Substitutions in a minibinder against acyl carrier protein phosphodiesterase

The target was acyl carrier protein phosphodiesterase from Flavobacteriaceae.

Target sequence: MNYLAHIYLSKDDDLLKIGNFAADSIKGKSFLKYPERMRTGITLHRAIDTYTDSHPIVRESVSRLFPKYSHYSTVIVDILYDHYLAKNWNDFHPQPLSEYVNEFYTLLENQYSILPKRVQSFLPVMTEHNWLLSYATIDGIGKILYQMNIRTKRRSDMHLAVYDLQKFYSEFEKEFRTFFEDLETYVEDLLPTLLSHENLP

Starting binder sequence: MSILERLKYLADEDESDDFEEQGEELLKIAEDYDEEFGEFVLDGGTEEEREIRAWMRKAFRIIVFFLYLRNLQ

This is the structural model for those sequences.
Amino acid sequence: MNYLAHIYLSKDDDLLKIGNFAADSIKGKSFLKYPERMRTGITLHRAIDTYTDSHPIVRESVSRLFPKYSHYSTVIVDILYDHYLAKNWNDFHPQPLSEYVNEFYTLLENQYSILPKRVQSFLPVMTEHNWLLSYATIDGIGKILYQMNIRTKRRSDMHLAVYDLQKFYSEFEKEFRTFFEDLETYVEDLLPTLLSHENLP
Amino acid sequence: MSILERLKYLADEDESDDFEEQGEELLKIAEDYDEEFGEFVLDGGTEEEREIRAWMRKAFRIIVFFLYLRNLQ
């Protein structure tokens, strides 16, 4: 799963959201520098990724793309699944997606000094281009995949995956919905355990 | 140096912001993986192969998305 899903699965806890969102920018030695609740968010992120990577439904989606995109297929599926979360946002949260993501950008701005440097560096561009909202449209997905093909020296052909999204639109959506229900249940069971192991202030 | 060690080194926090060089190293690691392991298996393989896939997915997401976001300016 990608960034929008990680924020959503962190419930209403601000530092948990930030830790889960920023976990890919936080490496092992720097882990202890962050507030305890952010560290719990990093742990939650890694558990979500491990669960996603091993899930048979996710493997089904990946296997559909694998003959064409090889090991890039897993990155593509992460992008495609965020499309369905963003497009169908009102099925998951009562607040409009545009307001939800703007509140998150404001949260990151208010907590700027505790953010990893990599997050600090892209925050202005992420906010200006409303990056989290762009996943809600096929055009937004197409632009993301186009840029990724350029950045992989045109070796991945990821720009073509927007056509596979459209061709298998209902198959990918059914797979996303089944998987995300399992993932939500997994996180609901896991999160209390992670919170119980924190050091209290 | 093993593929896994190279991925972990690439994923370590570094004050350097040379994401272009990191992206090129990631692509080279992917090519070396394809040569070393041949056919790539999605579900299964050794524990090392599964860990390599997980690390490649993580590193690729970080580096490519950071490069994408910077180029939107």

Every structure and binding outcome described here was predicted by computation, and none was measured.

The first candidate carried F65N in the binder's third helix, where Phe65 had rested against target Tyr3 and Trp131. With this substitution in place, the binder was predicted to outperform the starting design. Asn65 stayed against target Tyr3 and added a hydrogen bond to target Asn2, suggesting that this site suited a compact polar group. The candidate became the parent, meaning the best design so far and the basis for further substitutions.

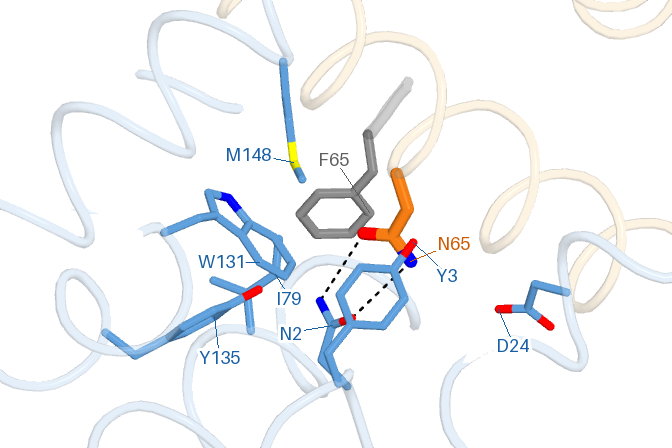
F65N near target Asn2, Tyr3 and Trp131, with the old side chain in gray, the new one in orange and target residues in blue. Here and below, any dashes link polar atoms that lie close in one sampled model; the description keeps to bonds found in a majority of the models.

R61Y and I62H came together in the third helix. Binder Arg61 had touched target Asp49 and formed salt bridges with target Asp53 and Asp78, while binder Ile62 lay against target Asp24. Compared with the parent, the pair produced far looser predicted binding. The candidate could not be placed reliably on the target, so its contacts were unknown. Removing a positive charge from an acidic patch was a plausible cause, but neither substitution was tested alone.

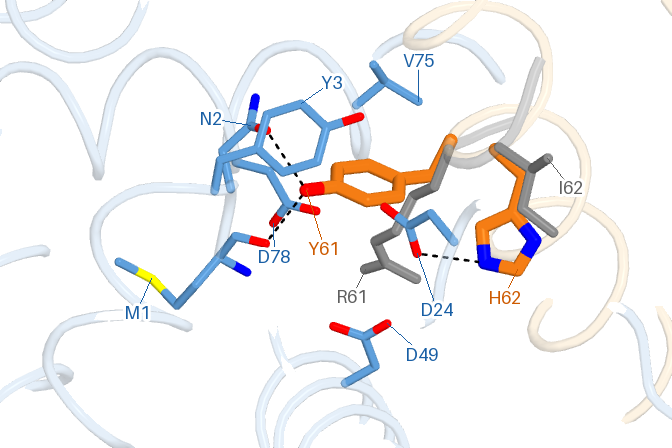
R61Y and I62H near target Asp24, Asp49 and Asp78.

F19S replaced a second-helix phenylalanine that leaned on target Arg118. It rendered the binder neither more nor less potent in predicted binding, and the parent was retained. Ser19 only grazed that arginine, so the aromatic contact had probably contributed little.

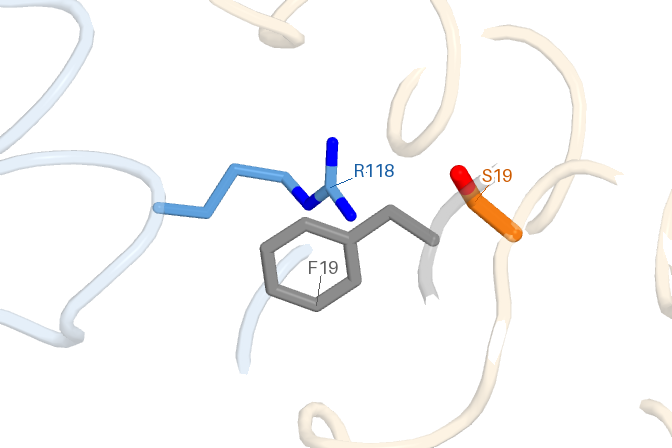
F19S beside target Arg118.

L42Q changed a binder loop leucine that sat against target Val62, Ser63 and Phe66. Placed in the parent, it left predicted binding about where it was and was not kept. Gln42 lay against target Arg59 and Val62, apparently exchanging one set of contacts for another of similar worth.

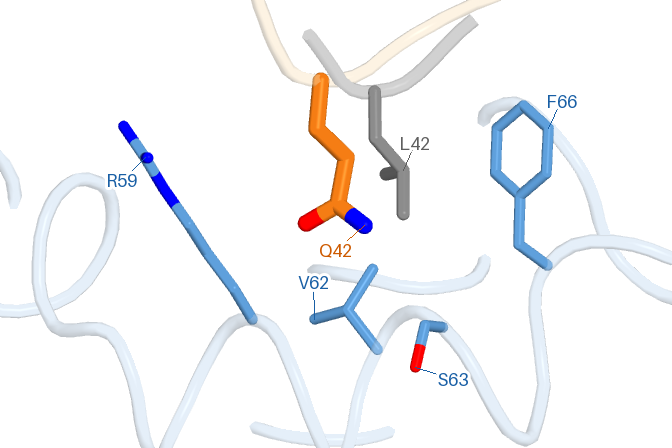
L42Q among target Arg59, Val62, Ser63 and Phe66.

The next candidate combined L10G in the first helix with E15Q in the adjoining loop. The backbone of binder Leu10 had hydrogen-bonded to target Lys27, while binder Glu15 only brushed target Lys27 and Lys117. Introduced together, they were a setback for predicted binding. No dependable bound arrangement emerged, so contacts could not explain the result. Glycine may have loosened the helix, although its effect could not be separated from that of the lost charge.

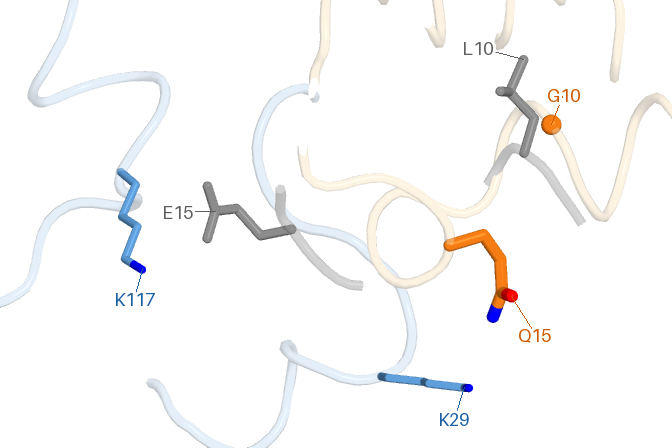
L10G and E15Q, with the candidate overlaid on the parent's pose, near target Lys29 and Lys117.

E13F altered a first-helix glutamate that had only marginal contact with target Lys27. With it in place, the binder roughly matched the parent in the predictions, and the parent stood. Phe13 was just as peripheral, probably leaving its ring little surface to bury.

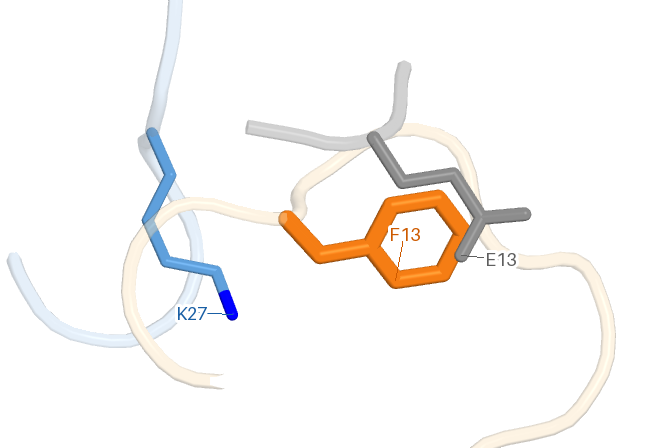
E13F beside target Lys27.

L42M returned to the binder loop leucine that met target Val62, Ser63 and Phe66. It produced predicted binding equivalent to the parent's and was not adopted. Met42 preserved those contacts and also reached target Arg59. Taken with L42Q, this suggested a position tolerant of both polar and nonpolar side chains of similar size.

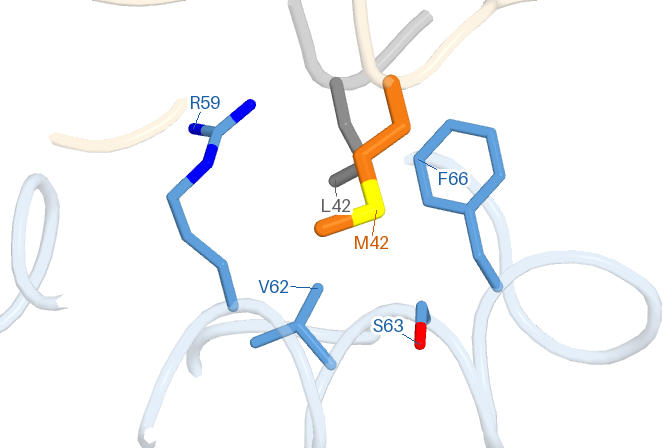
L42M among target Arg59, Val62, Ser63 and Phe66.

L69M exchanged a third-helix leucine nestled against target Tyr3 and Phe122. The modelled binder was no more or less potent at binding, so leucine stayed. Met69 held the same partners and added target Trp131, and either hydrophobic side chain seemed adequate for this aromatic patch.

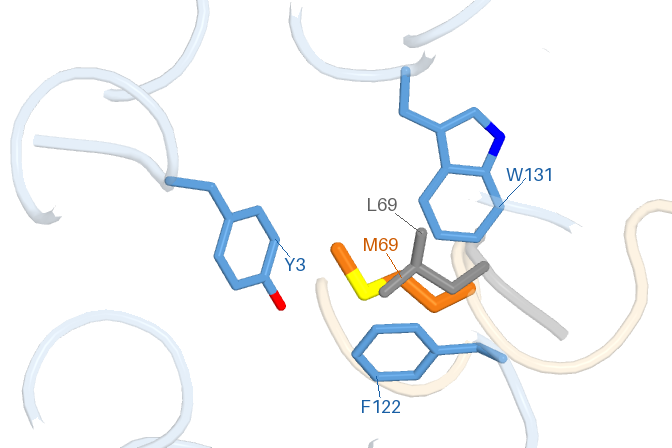
L69M near target Tyr3, Phe122 and Trp131.

G23Y replaced a second-helix glycine that had no consistent contact with the target. Placed in the parent, it shifted predicted binding favorably by a large margin, and this candidate became the new parent. Tyr23 hydrogen-bonded to target Tyr72 and to the backbone of target Thr152, while also resting against that threonine. It probably filled unused space at the interface, where tyrosine could offer both a ring for packing and a hydroxyl for polar partners. Replacing glycine may also have steadied the helix.

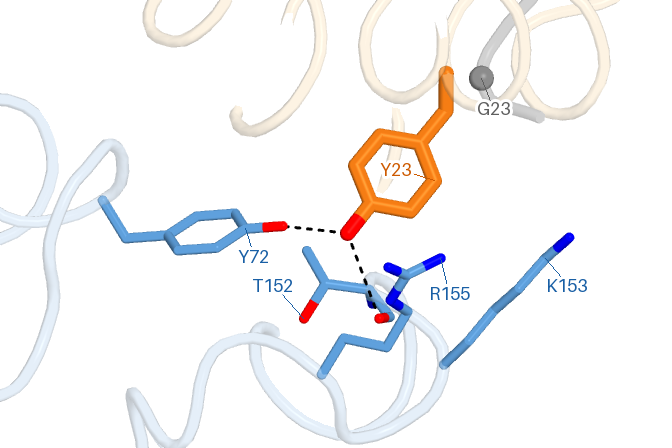
G23Y near target Tyr72, Thr152, Lys153 and Arg155.

E15D and D17A both fell in the loop after the first helix. Binder Glu15 had lain against target Lys27, and binder Asp17 had formed a salt bridge with target Arg118. In this binder, the pair was a predicted setback for binding. Asp15 took up a salt bridge and a backbone hydrogen bond with that arginine, but Ala17 made no lasting contact. Backbone hydrogen bonds from binder Asp12 to target Gly28 and from binder Ser16 to target Arg118 disappeared, so the relocated bridge apparently did not make up for the original arrangement.

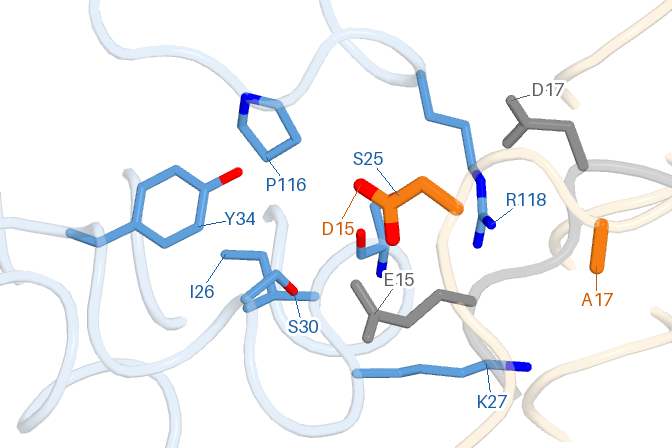
E15D and D17A near target Lys27, Pro116 and Arg118.

D12G changed the first-helix aspartate whose backbone hydrogen-bonded to that of target Gly28. Carrying it, the binder was predicted to match the parent, which stayed in place. Gly12 preserved the bond, which needed no side chain, and this probably explained the tolerance.

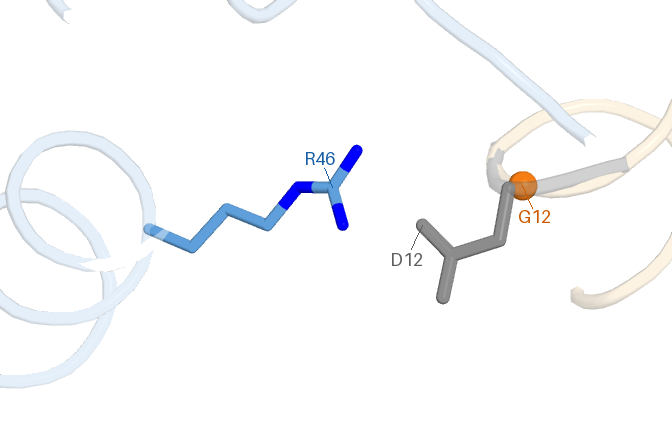
D12G shown with target Arg46.

N71E replaced an asparagine at the end of the third helix that rested on target Arg151. Relative to the parent, it gave equivalent computed binding and was not carried forward. Glu71 only skimmed target Ser121, Phe122 and Arg151. No salt bridge formed there, which may be why the added charge brought no benefit.

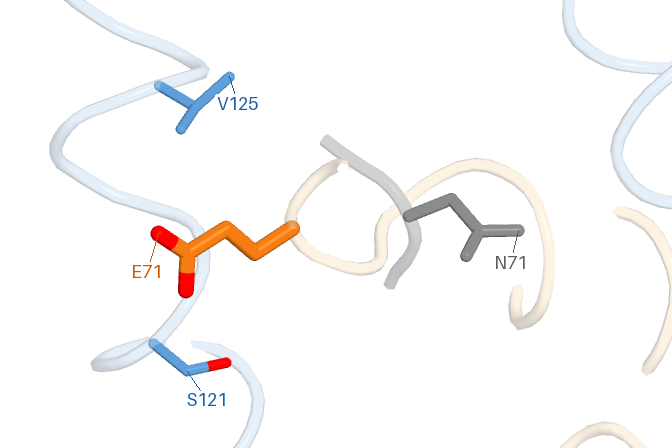
N71E, with the parent overlaid on the candidate's pose, near target Ser121 and Val125.

D17G changed only the binder loop aspartate that paired with target Arg118. It rendered the binder less potent in predicted binding. Gly17 scarcely reached the arginine, and both the salt bridge and the backbone hydrogen bond from binder Ser16 were lost. Both candidates lacking Asp17 had now fallen behind, suggesting that it held this loop against the target.

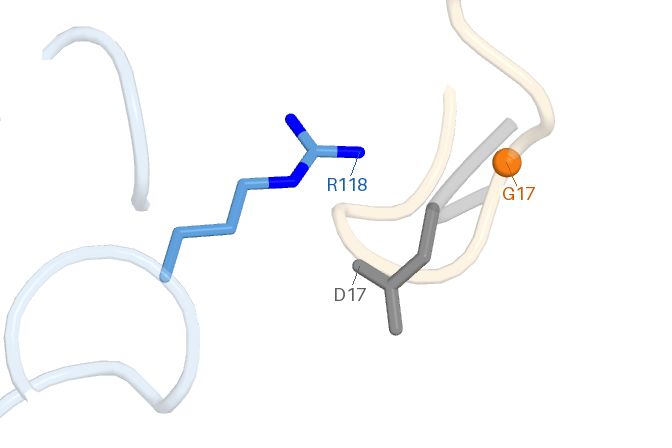
D17G beside target Arg118.

N65L and L69K lay one turn apart in the third helix. Binder Asn65 had hydrogen-bonded to target Asn2 and touched target Tyr3, while binder Leu69 met target Tyr3, Phe122 and Trp131. Placed in the parent, the pair caused a large unfavorable shift in predicted binding. Leu65 contacted target Tyr3 and Met148 without the hydrogen bond, and Lys69 lay against target Phe122 and Trp131. Farther away, binder Ser16 and Asp17 lost their bonds to target Arg118. Giving up a polar partner and pressing a charge into a hydrophobic patch could both have hurt, but their shares were unresolved.

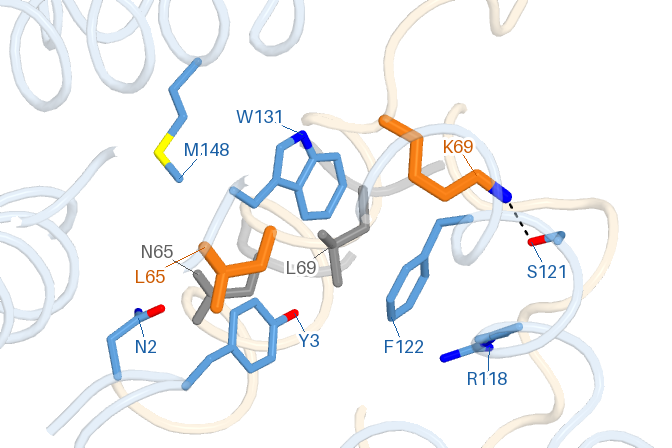
N65L and L69K near target Asn2, Tyr3, Phe122, Trp131 and Met148.

F66L and R70A also shared the third helix. Binder Phe66 had touched target Asp24, Ser25 and Arg118, whereas binder Arg70 had no regular partner on the target. Introduced together, they were an improvement for predicted binding, and both were kept. Leu66 retained the contact with target Asp24, and Ala70 lightly brushed target Arg118. Elsewhere, binder Gln22 gained a hydrogen bond to target Lys27, and binder Tyr23 and Gln73 settled against target Tyr72 and Gln147, respectively, though binder Ser16 lost its bond to target Arg118. Less bulk, or less positive charge near the target's arginines, may have eased the fit, but neither substitution could be credited alone.

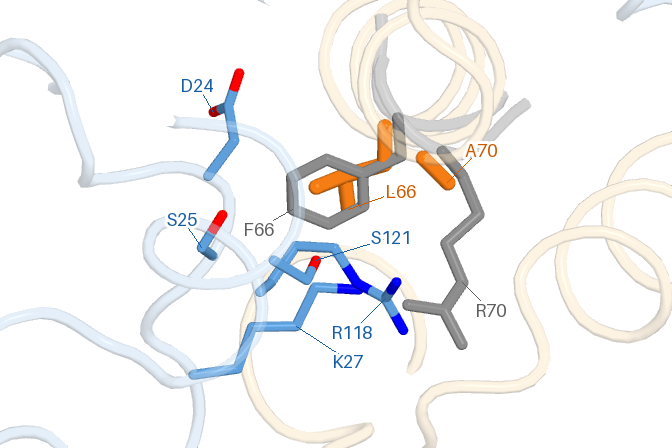
F66L and R70A near target Asp24, Ser25 and Arg118.

That candidate was the best overall. It carried G23Y, F65N, F66L and R70A, and was predicted to bind far better than the starting design, with a confidently modelled interface.

Final binder sequence: MSILERLKYLADEDESDDFEEQYEELLKIAEDYDEEFGEFVLDGGTEEEREIRAWMRKAFRIIVNLLYLANLQ

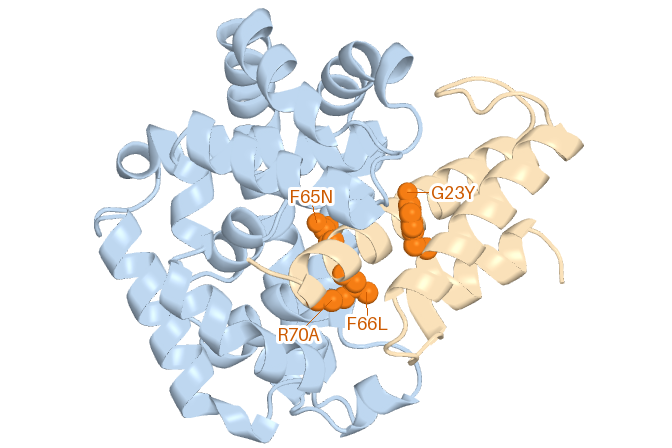
The whole final complex, with the target in pale blue, the binder in pale orange and the side chains that differ from the start as orange spheres.

Against this target, the predictions most clearly favored side chains that combined packing with hydrogen bonding: tyrosine at binder position 23, facing target Tyr72 and Thr152, and asparagine at position 65, facing target Asn2 and Tyr3. They also favored keeping binder Asp17 opposite target Arg118, and accepted leucine or methionine at position 69 against the target's aromatic patch. On the less direct evidence of paired substitutions, they favored binder Arg61 and Ile62 against the target's aspartates, and the smaller Leu66 with Ala70. Binder Phe60, Val64 and Tyr68 supplied further modelled packing but were never varied.

The substitutions tried at binder positions 12, 13, 19, 42 and 71 made little predicted difference. The changes the predictions argued against were removing binder Asp17, combining L10G with E15Q and, most strongly, pairing R61Y with I62H at the acidic patch or N65L with L69K at the aromatic one.